Tuning a nanobody against a Chloroflexota aspartic protease

A binding site that mixes greasy and charged groups poses an awkward problem: a partner must shield the former from water without stranding the latter. The site considered here, on a clan AA aspartic protease from a Chloroflexota bacterium, had isoleucine, methionine and tyrosine on its strands, with arginine and acidic residues close by. The binder was a 116-residue nanobody. All structures and binding effects here were model predictions, and experiments might show otherwise.

Target sequence, possibly one domain of the protein: MEGVVGSDLEAGFALTLCGPSGIIREVDVIVDTGFSGYLTNPPGLASALALPQQGIGESLLAYGRITHFPYFAGGVMWDDHYLAIEIDAAETTPLVGMRLLHGYRLCADVYDGGRLTIERLP

Starting nanobody: EVQLVESGGGLVQAGGSLRLFCAASGFTFSSYHMAWLRQAPGKRREWVALISKKGGTGYADSVKDRFTISRDNAKNTVSLQMNSLKPEDTAIYFCARVGKGDGLLWGQGTQVTVSS

This is the structural model for those sequences.
């Protein structure tokens, strides 16, 4: 999979998301190696995809503070394969986390217009 | 103008097979993911099968291992092979183009009716 580093130095690519009710959208996502889950969606995107909520998750923040967030069931076309995943609510641009990147080599040329590649490890 | 025209629907007995076709025109077909959706009477439209621009596939759990989506970029067509059909598969089936932020664009649909 390939993407680009933008002028704000975020590494991004396009990802196809699927809701169980038949809504399918291609969205721009940002790689976040500090996020250990699969994918985040802002609440507006989760609603637009009609994602069913599966529960409430917990995350440990700095200084021992815990935050809670709803998470949803959804699907993604990842590296040309469909995957059913958990999608966490977050008030940010959609983030791709380390759980989706598991088994992949992530390379980014960190400058404006730099190349992002995500390749399956042997 | 963008057009998607579905065909191949009809009446079939349970356990039977049917192949749907979608002819696409008015856009660079090889640049888009394509999908099949269906809508049964009184139900919401639901996702059935997805095929990426590179040929990777995904299926809804209800049709997995019974349905096969395929595409022919030379002919600008998407096909859905439906095997082991059940009465629950009765619906209008739509071919759809996955938008780059515009959402789905779909055709008029083709009726599939599975009798028990």
């Amino acid at each position: 999979m390939e993407g680009v580093v933008g002028s704000d130095l975020e590494a991004g690519f396009a990802l196809t998301l699927c809701g169980p009710s038949g809504i399918i959208r291609e969205v721009d996502v940002i790689v976040d190696t500090g996020f250990s889950g699969y994918l985040t969606n802002p609440p507006g995107l989760a609603s637009a995809l009609a994602l069913p909520q599966q529960g409430i998750g917990e995350s440990l923040l700095a200084y021992g503070r815990i935050t809670h967030f709803p998470y949803f069931a959804g699907g993604v076309m990842w590296d040309d394969h469909y995957l059913a995943i958990e999608i966490d609510a977050a008030e940010t641009t959609p983030l791709v986390g380390m759980r989706l990147l598991h088994g992949y080599r992530l390379c980014a040329d960190v400058y404006d217009g730099g190349r992002l590649t995500i390749e399956r490890l042997p | 103008e963008v057009q998607l025209v579905e065909s191949g629907g009809g009446l079939v007995q349970a356990g039977g097979s049917l192949r749907l076709f979608c002819a696409a025109s008015g856009f660079t077909f090889s640049s888009y993911h394509m999908a099949w959706l269906r809508q049964a009477p009184g139900k919401r439209r639901e996702w059935v099968a997805l095929i990426s621009k590179k040929g990777g596939t995904g299926y809804a759990d209800s049709v997995k291992d019974r349905f096969t989506i395929s595409r022919d970029n030379a002919k600008n067509t998407v096909s859905l092979q439906m095997n082991s059909l059940k009465p629950e598969d009765t619906a209008i089936y739509f071919c759809a183009r996955v938008g780059k932020g515009d959402g789905l664009l779909w055709g008029q649909g083709t009726q599939v009716t599975v009798s028990s």

Residues were numbered sequentially along each chain, not by an antibody scheme. In the starting model, the nanobody's framework residue Trp47 rested on target Gly22, Ile24 and Tyr82. Its binding loops also took part: CDR1 reached target Thr16, CDR2 met Ile24, Met77 and Asp80, and CDR3 leaned on Ile24. Each candidate carried one or two replacements in the current lead, the best design up to that point, which at first was the starting nanobody.

Candidate 1. Gly56 in CDR2 was changed to Asp, and Leu104 in CDR3 to Ser. The glycine had only grazed target Met77 and Asp80, while the leucine had rested on target Ile24. Compared with the current lead, the pair was predicted to reduce affinity and was dropped. No reliable bound structure emerged. A new carboxylate near target Asp80 could have been repelled, and serine offered less greasy surface, but the two effects could not be separated.

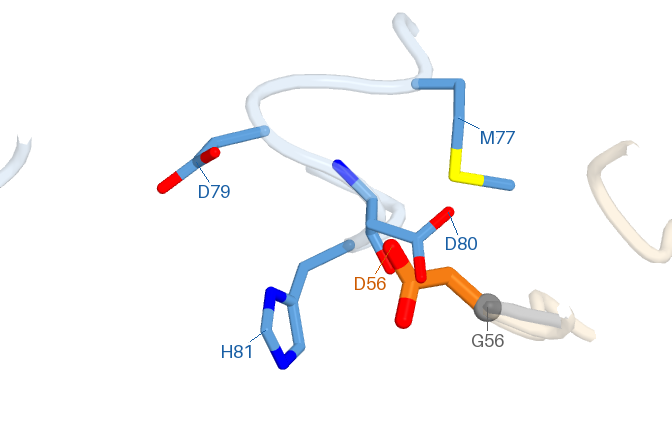
Gly56 to Asp, laid onto the earlier design's pose near target Met77, Asp79, Asp80 and His81, with the old side chain gray, the new one orange and target residues blue. Only one of the repeated predictions is pictured each time, with dashes for its possible hydrogen bonds; the text goes by what most predictions agree on, which may be fewer bonds.

Candidate 2. Val98 in CDR3, which had lain against target Ile24, was changed to Ile. This binder was predicted to engage the target about as tightly as the current lead, which stayed in place. Isoleucine reached target Thr16 as well as Ile24. Nanobody Trp47 gained a hydrogen bond to the backbone of target Gly19, and nanobody Leu50 met target Tyr82, but nanobody His33 lost its hydrogen bond and packing with Thr16. Gains and losses may have cancelled.

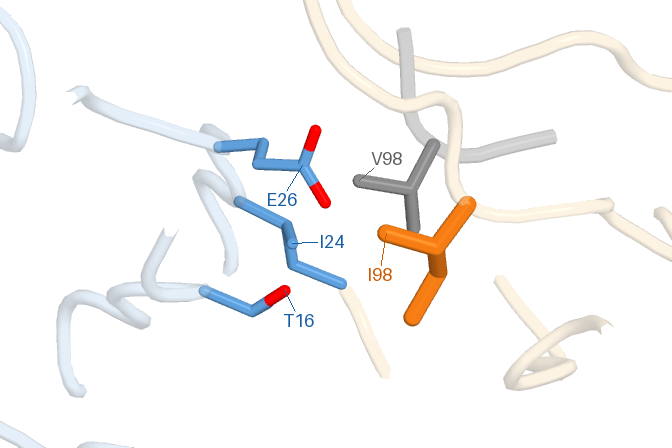
Val98 to Ile, with target Thr16, Ile24 and Glu26.

Candidate 3. Leu104, also in contact with target Ile24, was changed to Val. When this replacement was introduced, predicted binding was essentially unchanged, and the leucine was kept. Valine still touched Ile24, although nanobody Leu50 no longer did. The full length of leucine was apparently unnecessary here.

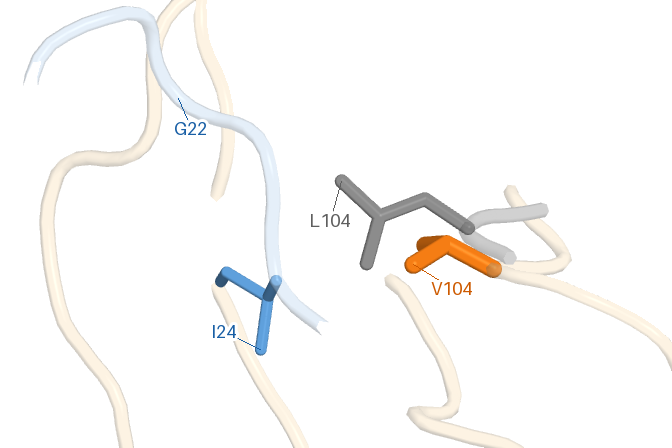
Leu104 to Val, with target Gly22 and Ile24.

Candidate 4. Gly56 was changed to Ala, and Gly101 in CDR3 to Met. The former had brushed target Met77 and Asp80, the latter target Glu26. The variant's predicted grip loosened, and it was set aside. The model could not place it with confidence. Both candidates that gave position 56 a side chain had now fared worse, perhaps because the loop needed glycine's small size or backbone freedom, but each had carried a second replacement.

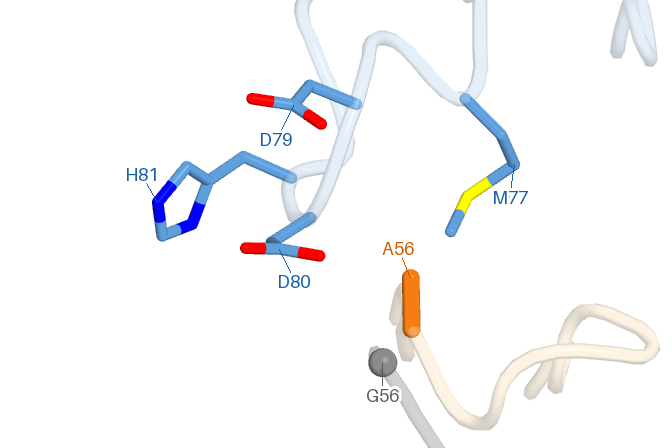
Gly56 to Ala, with target Met77, Asp79, Asp80 and His81.

Candidate 5. Tyr59 in CDR2, only marginally in contact with target Tyr82, was changed to Phe. The variant was expected to keep the affinity of the current lead and was not adopted. Phenylalanine remained just as peripheral, suggesting that the hydroxyl had contributed little. Elsewhere, a hydrogen bond appeared between the backbones of nanobody Gly101 and target Glu26, without evident benefit.

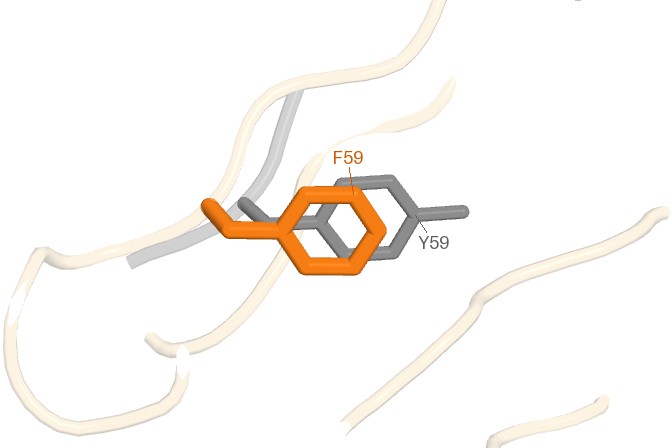
Tyr59 to Phe, with no target residue close enough to be drawn.

Candidate 6. Val98, packed against target Ile24, was changed to Leu. This replacement was predicted to reduce affinity relative to the current lead, so valine stayed. No dependable binding arrangement was found. Since isoleucine, an isomer of leucine, had been tolerated, shape probably mattered more than size. Valine and isoleucine branch at the first side-chain carbon, which suits an extended backbone, whereas leucine branches farther out.

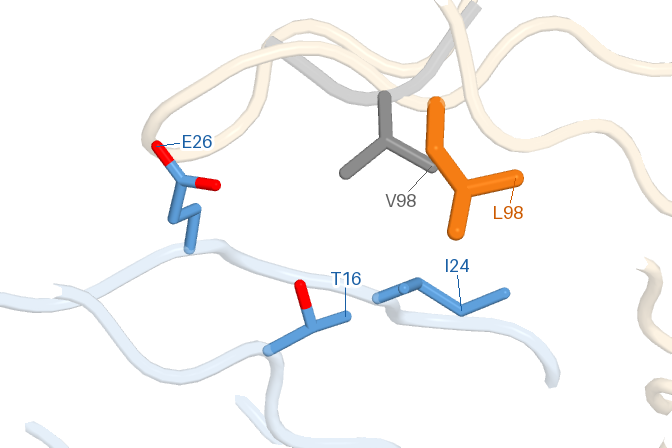
Val98 to Leu, with target Thr16, Ile24 and Glu26.

Candidate 7. Tyr59, at the fringe of target Tyr82, was changed to Trp. In the model, this binder held the target about as tightly as the current lead and did not displace it. Even the larger ring only skimmed Tyr82, while nanobody Leu37 lost contact with target Gly22. Position 59 seemed too far from the target for the choice of aromatic ring to matter.

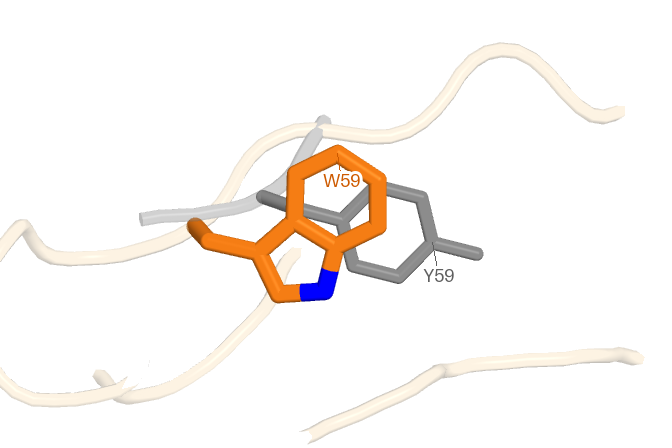
Tyr59 to Trp, with no target residue near enough to appear.

Candidate 8. Ser52 in CDR2 was changed to Gly, and Gly101 to Glu. The serine had hydrogen-bonded to target Asp80, and the glycine had lightly touched target Glu26. With both introduced, predicted binding improved greatly, and this became the current lead. Gly52 barely met target Met77 and Asp80, but the backbones of nanobody Lys53 and Lys54 now hydrogen-bonded to Asp80. Nanobody Trp47 also bonded to the backbone of target Gly19, while the nanobody's His33 lost its bond to target Thr16 and its Leu37 left target Gly22. Removing the serine side chain may have let the loop close around the carboxylate. Glu101 only grazed target Arg25, though their opposite charges may have helped. Neither replacement was tested alone, so the credit belonged to the pair.

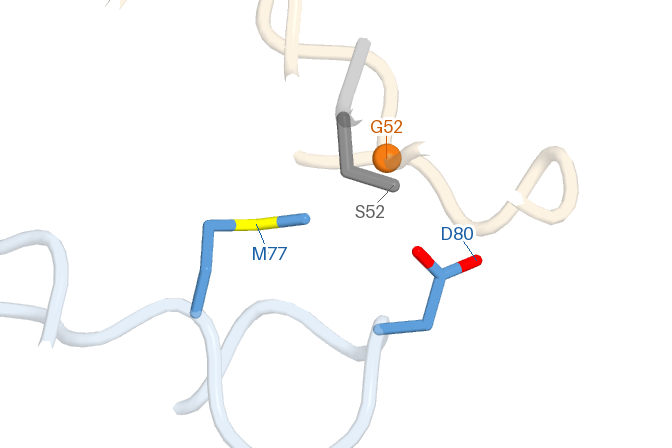
Ser52 to Gly, with target Met77 and Asp80.

Candidate 9. Gly58 in CDR2, which had brushed target Tyr82, was changed to Asp. The variant's computed grip loosened sharply, and it was discarded. No trustworthy complex was obtained. There may have been little room for a side chain beside the tyrosine ring, and burying a charge there would have added to the cost.

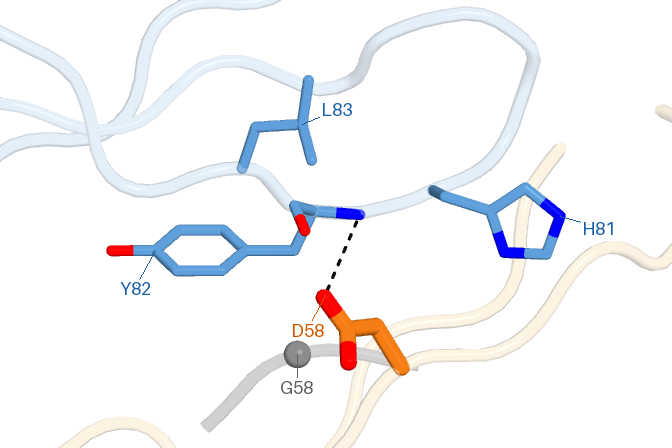
Gly58 to Asp, with target His81, Tyr82 and Leu83.

Candidate 10. Gly58 was changed to Ala, and Glu101 to Val. They had made only glancing contact with target Tyr82 and Arg25, respectively. The variant was predicted to lose affinity and was not kept. Ala58 packed on Tyr82, but nanobody Trp47 lost its contact with that ring, and Val101 remained marginal to Arg25. New packing of nanobody Glu46 on target Gly22, and a salt bridge from nanobody Lys54 to target Asp79, did not compensate. The methyl group may have crowded out the tryptophan, although the lost charge at position 101 could also have mattered.

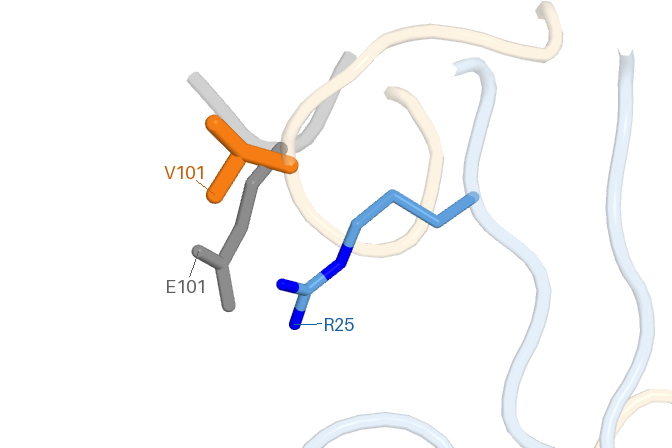
Glu101 to Val, with target Arg25.

Candidate 11. His33 in CDR1, which in the current lead lay against target Met77, was changed to Asn. The replacement was predicted to enhance affinity and was carried forward. Asn33 hydrogen-bonded to target Thr16, and nanobody Leu50 gained packing on the same threonine. The smaller amide probably restored a polar partner for the threonine while leaving room for the leucine to approach.

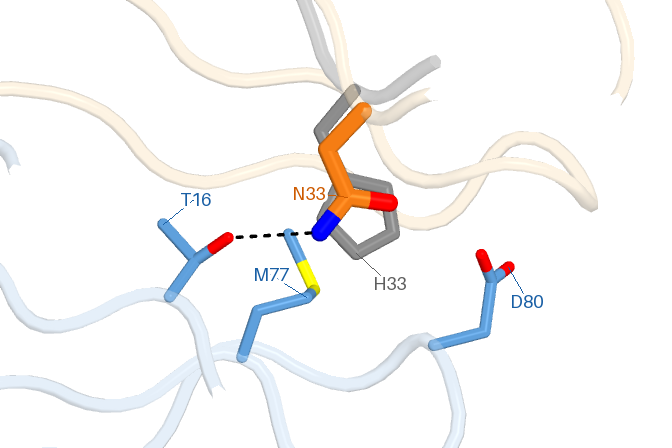
His33 to Asn, with target Thr16, Met77 and Asp80.

Candidate 12. Lys54 in CDR2 was changed to Arg. The lysine had packed on target Asp80 and hydrogen-bonded to it through its backbone. The resulting binder was predicted to engage the target as tightly as the current lead, so lysine remained. Arginine kept those contacts and added a salt bridge to target Asp79 and a hydrogen bond to that residue's backbone. The additions brought no clear gain, perhaps because water competes well for charged groups at a protein surface.

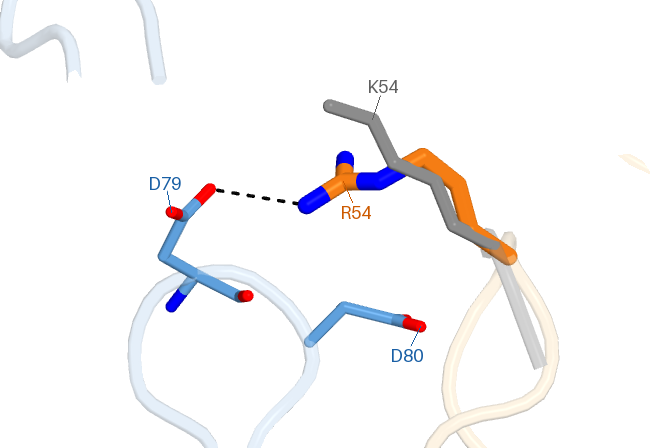
Lys54 to Arg, with target Asp79 and Asp80.

Candidate 13. Gly52 and Glu101 were both changed to Leu. The glycine had skirted target Met77 and Asp80, and the glutamate target Arg25 and Glu26. When the two leucines were introduced, modelled binding was greatly weakened, and the candidate was abandoned. Its position on the target could not be settled. Bulk at position 52 could have obstructed the loop around Asp80, and leucine at 101 put a greasy group among charges. Either or both might have been responsible.

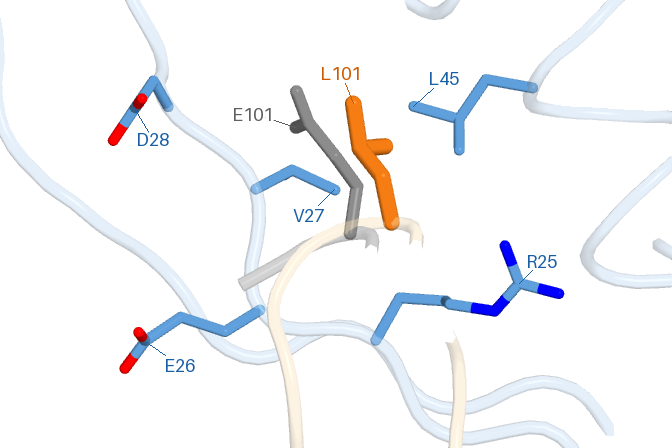
Glu101 to Leu, with target Arg25, Glu26, Val27, Asp28 and Leu45.

Candidate 14. Thr57 in CDR2 was changed to Ala, and Leu104 to Arg. The threonine had scarcely touched target Tyr82, while the leucine had packed on target Ile24. The variant's predicted grip tightened, making it the current lead. Ala57 stayed peripheral and Arg104 made no steady target contact, but nanobody Asp102 formed a salt bridge with target Arg25. The benefit may have come indirectly, through a shift in CDR3, though the contacts did not reveal which replacement caused it. Hydrophobic packing from position 104 appeared dispensable.

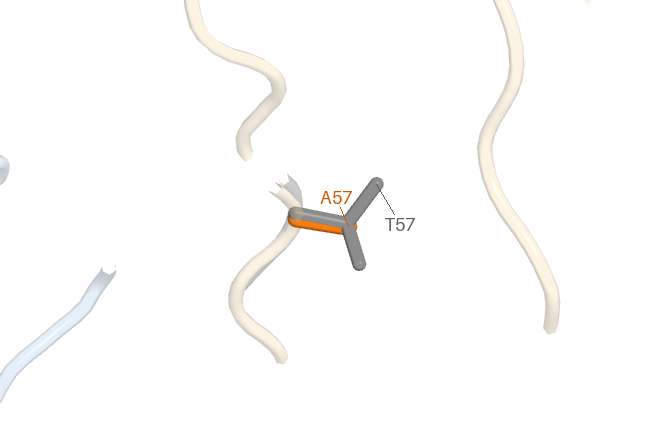
Thr57 to Ala, with no target residue within drawing range.

Candidate 15. Gly99 in CDR3, whose backbone had hydrogen-bonded to that of target Glu26, was changed to Thr. The variant was expected to retain the affinity of the current lead and was not taken forward. The bond persisted, and nanobody Val98 gained packing on Glu26. An interaction between backbones could plausibly survive the addition of a modest side chain.

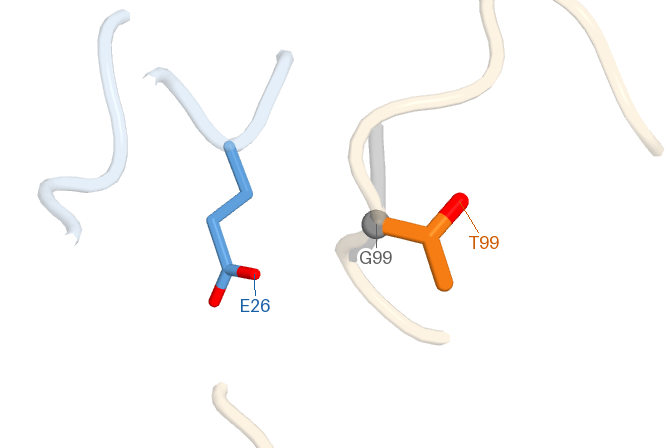
Gly99 to Thr, with target Glu26.

Candidate 16. Gly52 was changed to Ala, and Gly58 to His. The first had lightly touched target Met77 and Asp80, the second target Tyr82. Together they were predicted to reduce affinity severely, and both glycines were retained. Ala52 packed on Asp80 and His58 on Tyr82, but nanobody Trp47 lost target Cys18 and Tyr82, and nanobody Leu50 lost target Thr16. The added side chains may have propped the surfaces apart, although their separate shares were unknown.

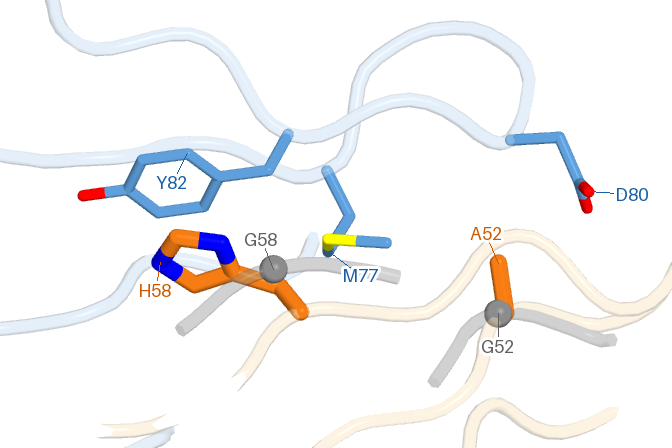
Gly52 to Ala and Gly58 to His, with target Met77, Asp80 and Tyr82.

Candidate 17. Gly99, paired through its backbone with target Glu26, was changed to Ser. This binder was computed to hold the target about as tightly as the current lead, which stood. As with threonine, the backbone bond survived and nanobody Val98 packed on Glu26, supporting the view that the main chain did the work here.

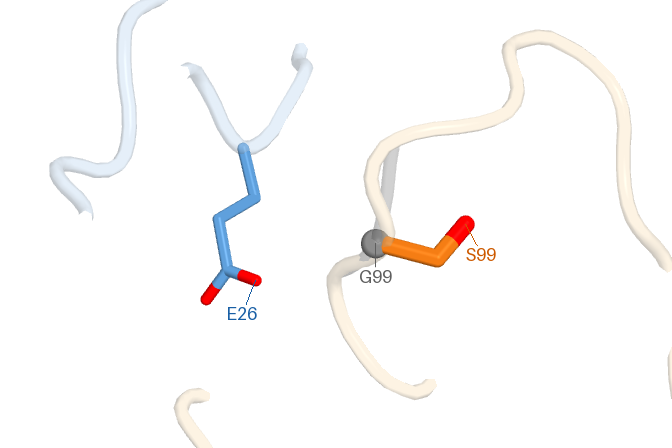
Gly99 to Ser, with target Glu26.

Candidate 18. Gly58, just in reach of target Tyr82, was changed to Ser. With this replacement alone, predicted binding was greatly weakened, and glycine was kept. Ser58 packed on Tyr82, while nanobody Trp47 lost its packing on target Cys18 and Tyr82 and its hydrogen bond to the backbone of target Gly19. Every candidate with a side chain at position 58 had fared worse, and wherever a complex could be modelled, Trp47 had left Tyr82. The glycine probably provided the clearance that let the tryptophan settle.

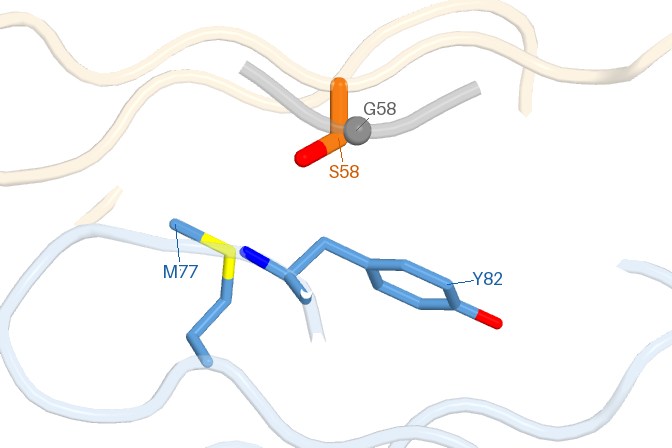
Gly58 to Ser, with target Met77 and Tyr82.

The best design overall was candidate 14, carrying His33 to Asn, Ser52 to Gly, Thr57 to Ala, Gly101 to Glu and Leu104 to Arg. It was predicted to bind far better than the starting nanobody, and its interface was modelled with confidence.

Final nanobody: EVQLVESGGGLVQAGGSLRLFCAASGFTFSSYNMAWLRQAPGKRREWVALIGKKGGAGYADSVKDRFTISRDNAKNTVSLQMNSLKPEDTAIYFCARVGKEDGRLWGQGTQVTVSS

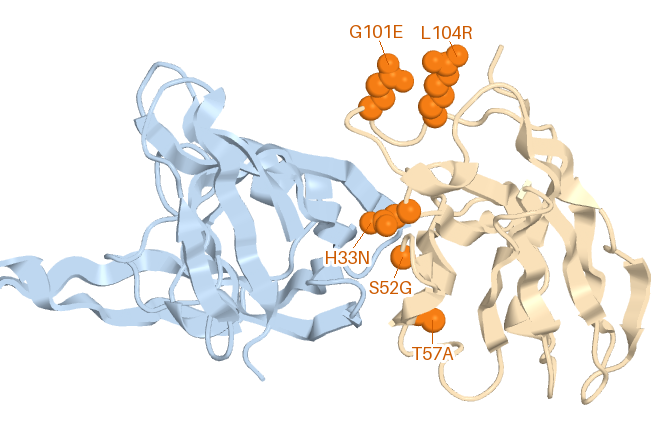
The whole final complex, with the target pale blue, the nanobody pale orange and the side chains that differ from the start as orange spheres.

For this target, the predictions favored a hydrophobic center ringed by polar contacts. The nanobody's Trp47 covered target Cys18, Gly22, Ile24 and Tyr82 and bonded to the backbone of Gly19. Its Leu50 and Val98 both packed on target Thr16 and Ile24, with Leu50 also reaching Met77, and a small amide at binder position 33 suited Thr16. Target Asp80 was held by the backbone of binder residues 53 to 56, with glycine at 52 and 56 in the favored design. In CDR3, the backbone of Gly99 paired with target Glu26, while Lys100 and Asp102 formed salt bridges with target Asp28 and Arg25, respectively.

The models tolerated other aromatic rings at binder position 59, arginine at 54, serine or threonine at 99 and isoleucine at 98. They argued most clearly against a side chain at 58 and against leucine at 98. Added bulk at 52 or 56 and greasy residues at 101 were also disfavored, though only in paired replacements. Above all, the predictions favored leaving room for the tryptophan and the CDR2 backbone to sit close to the target.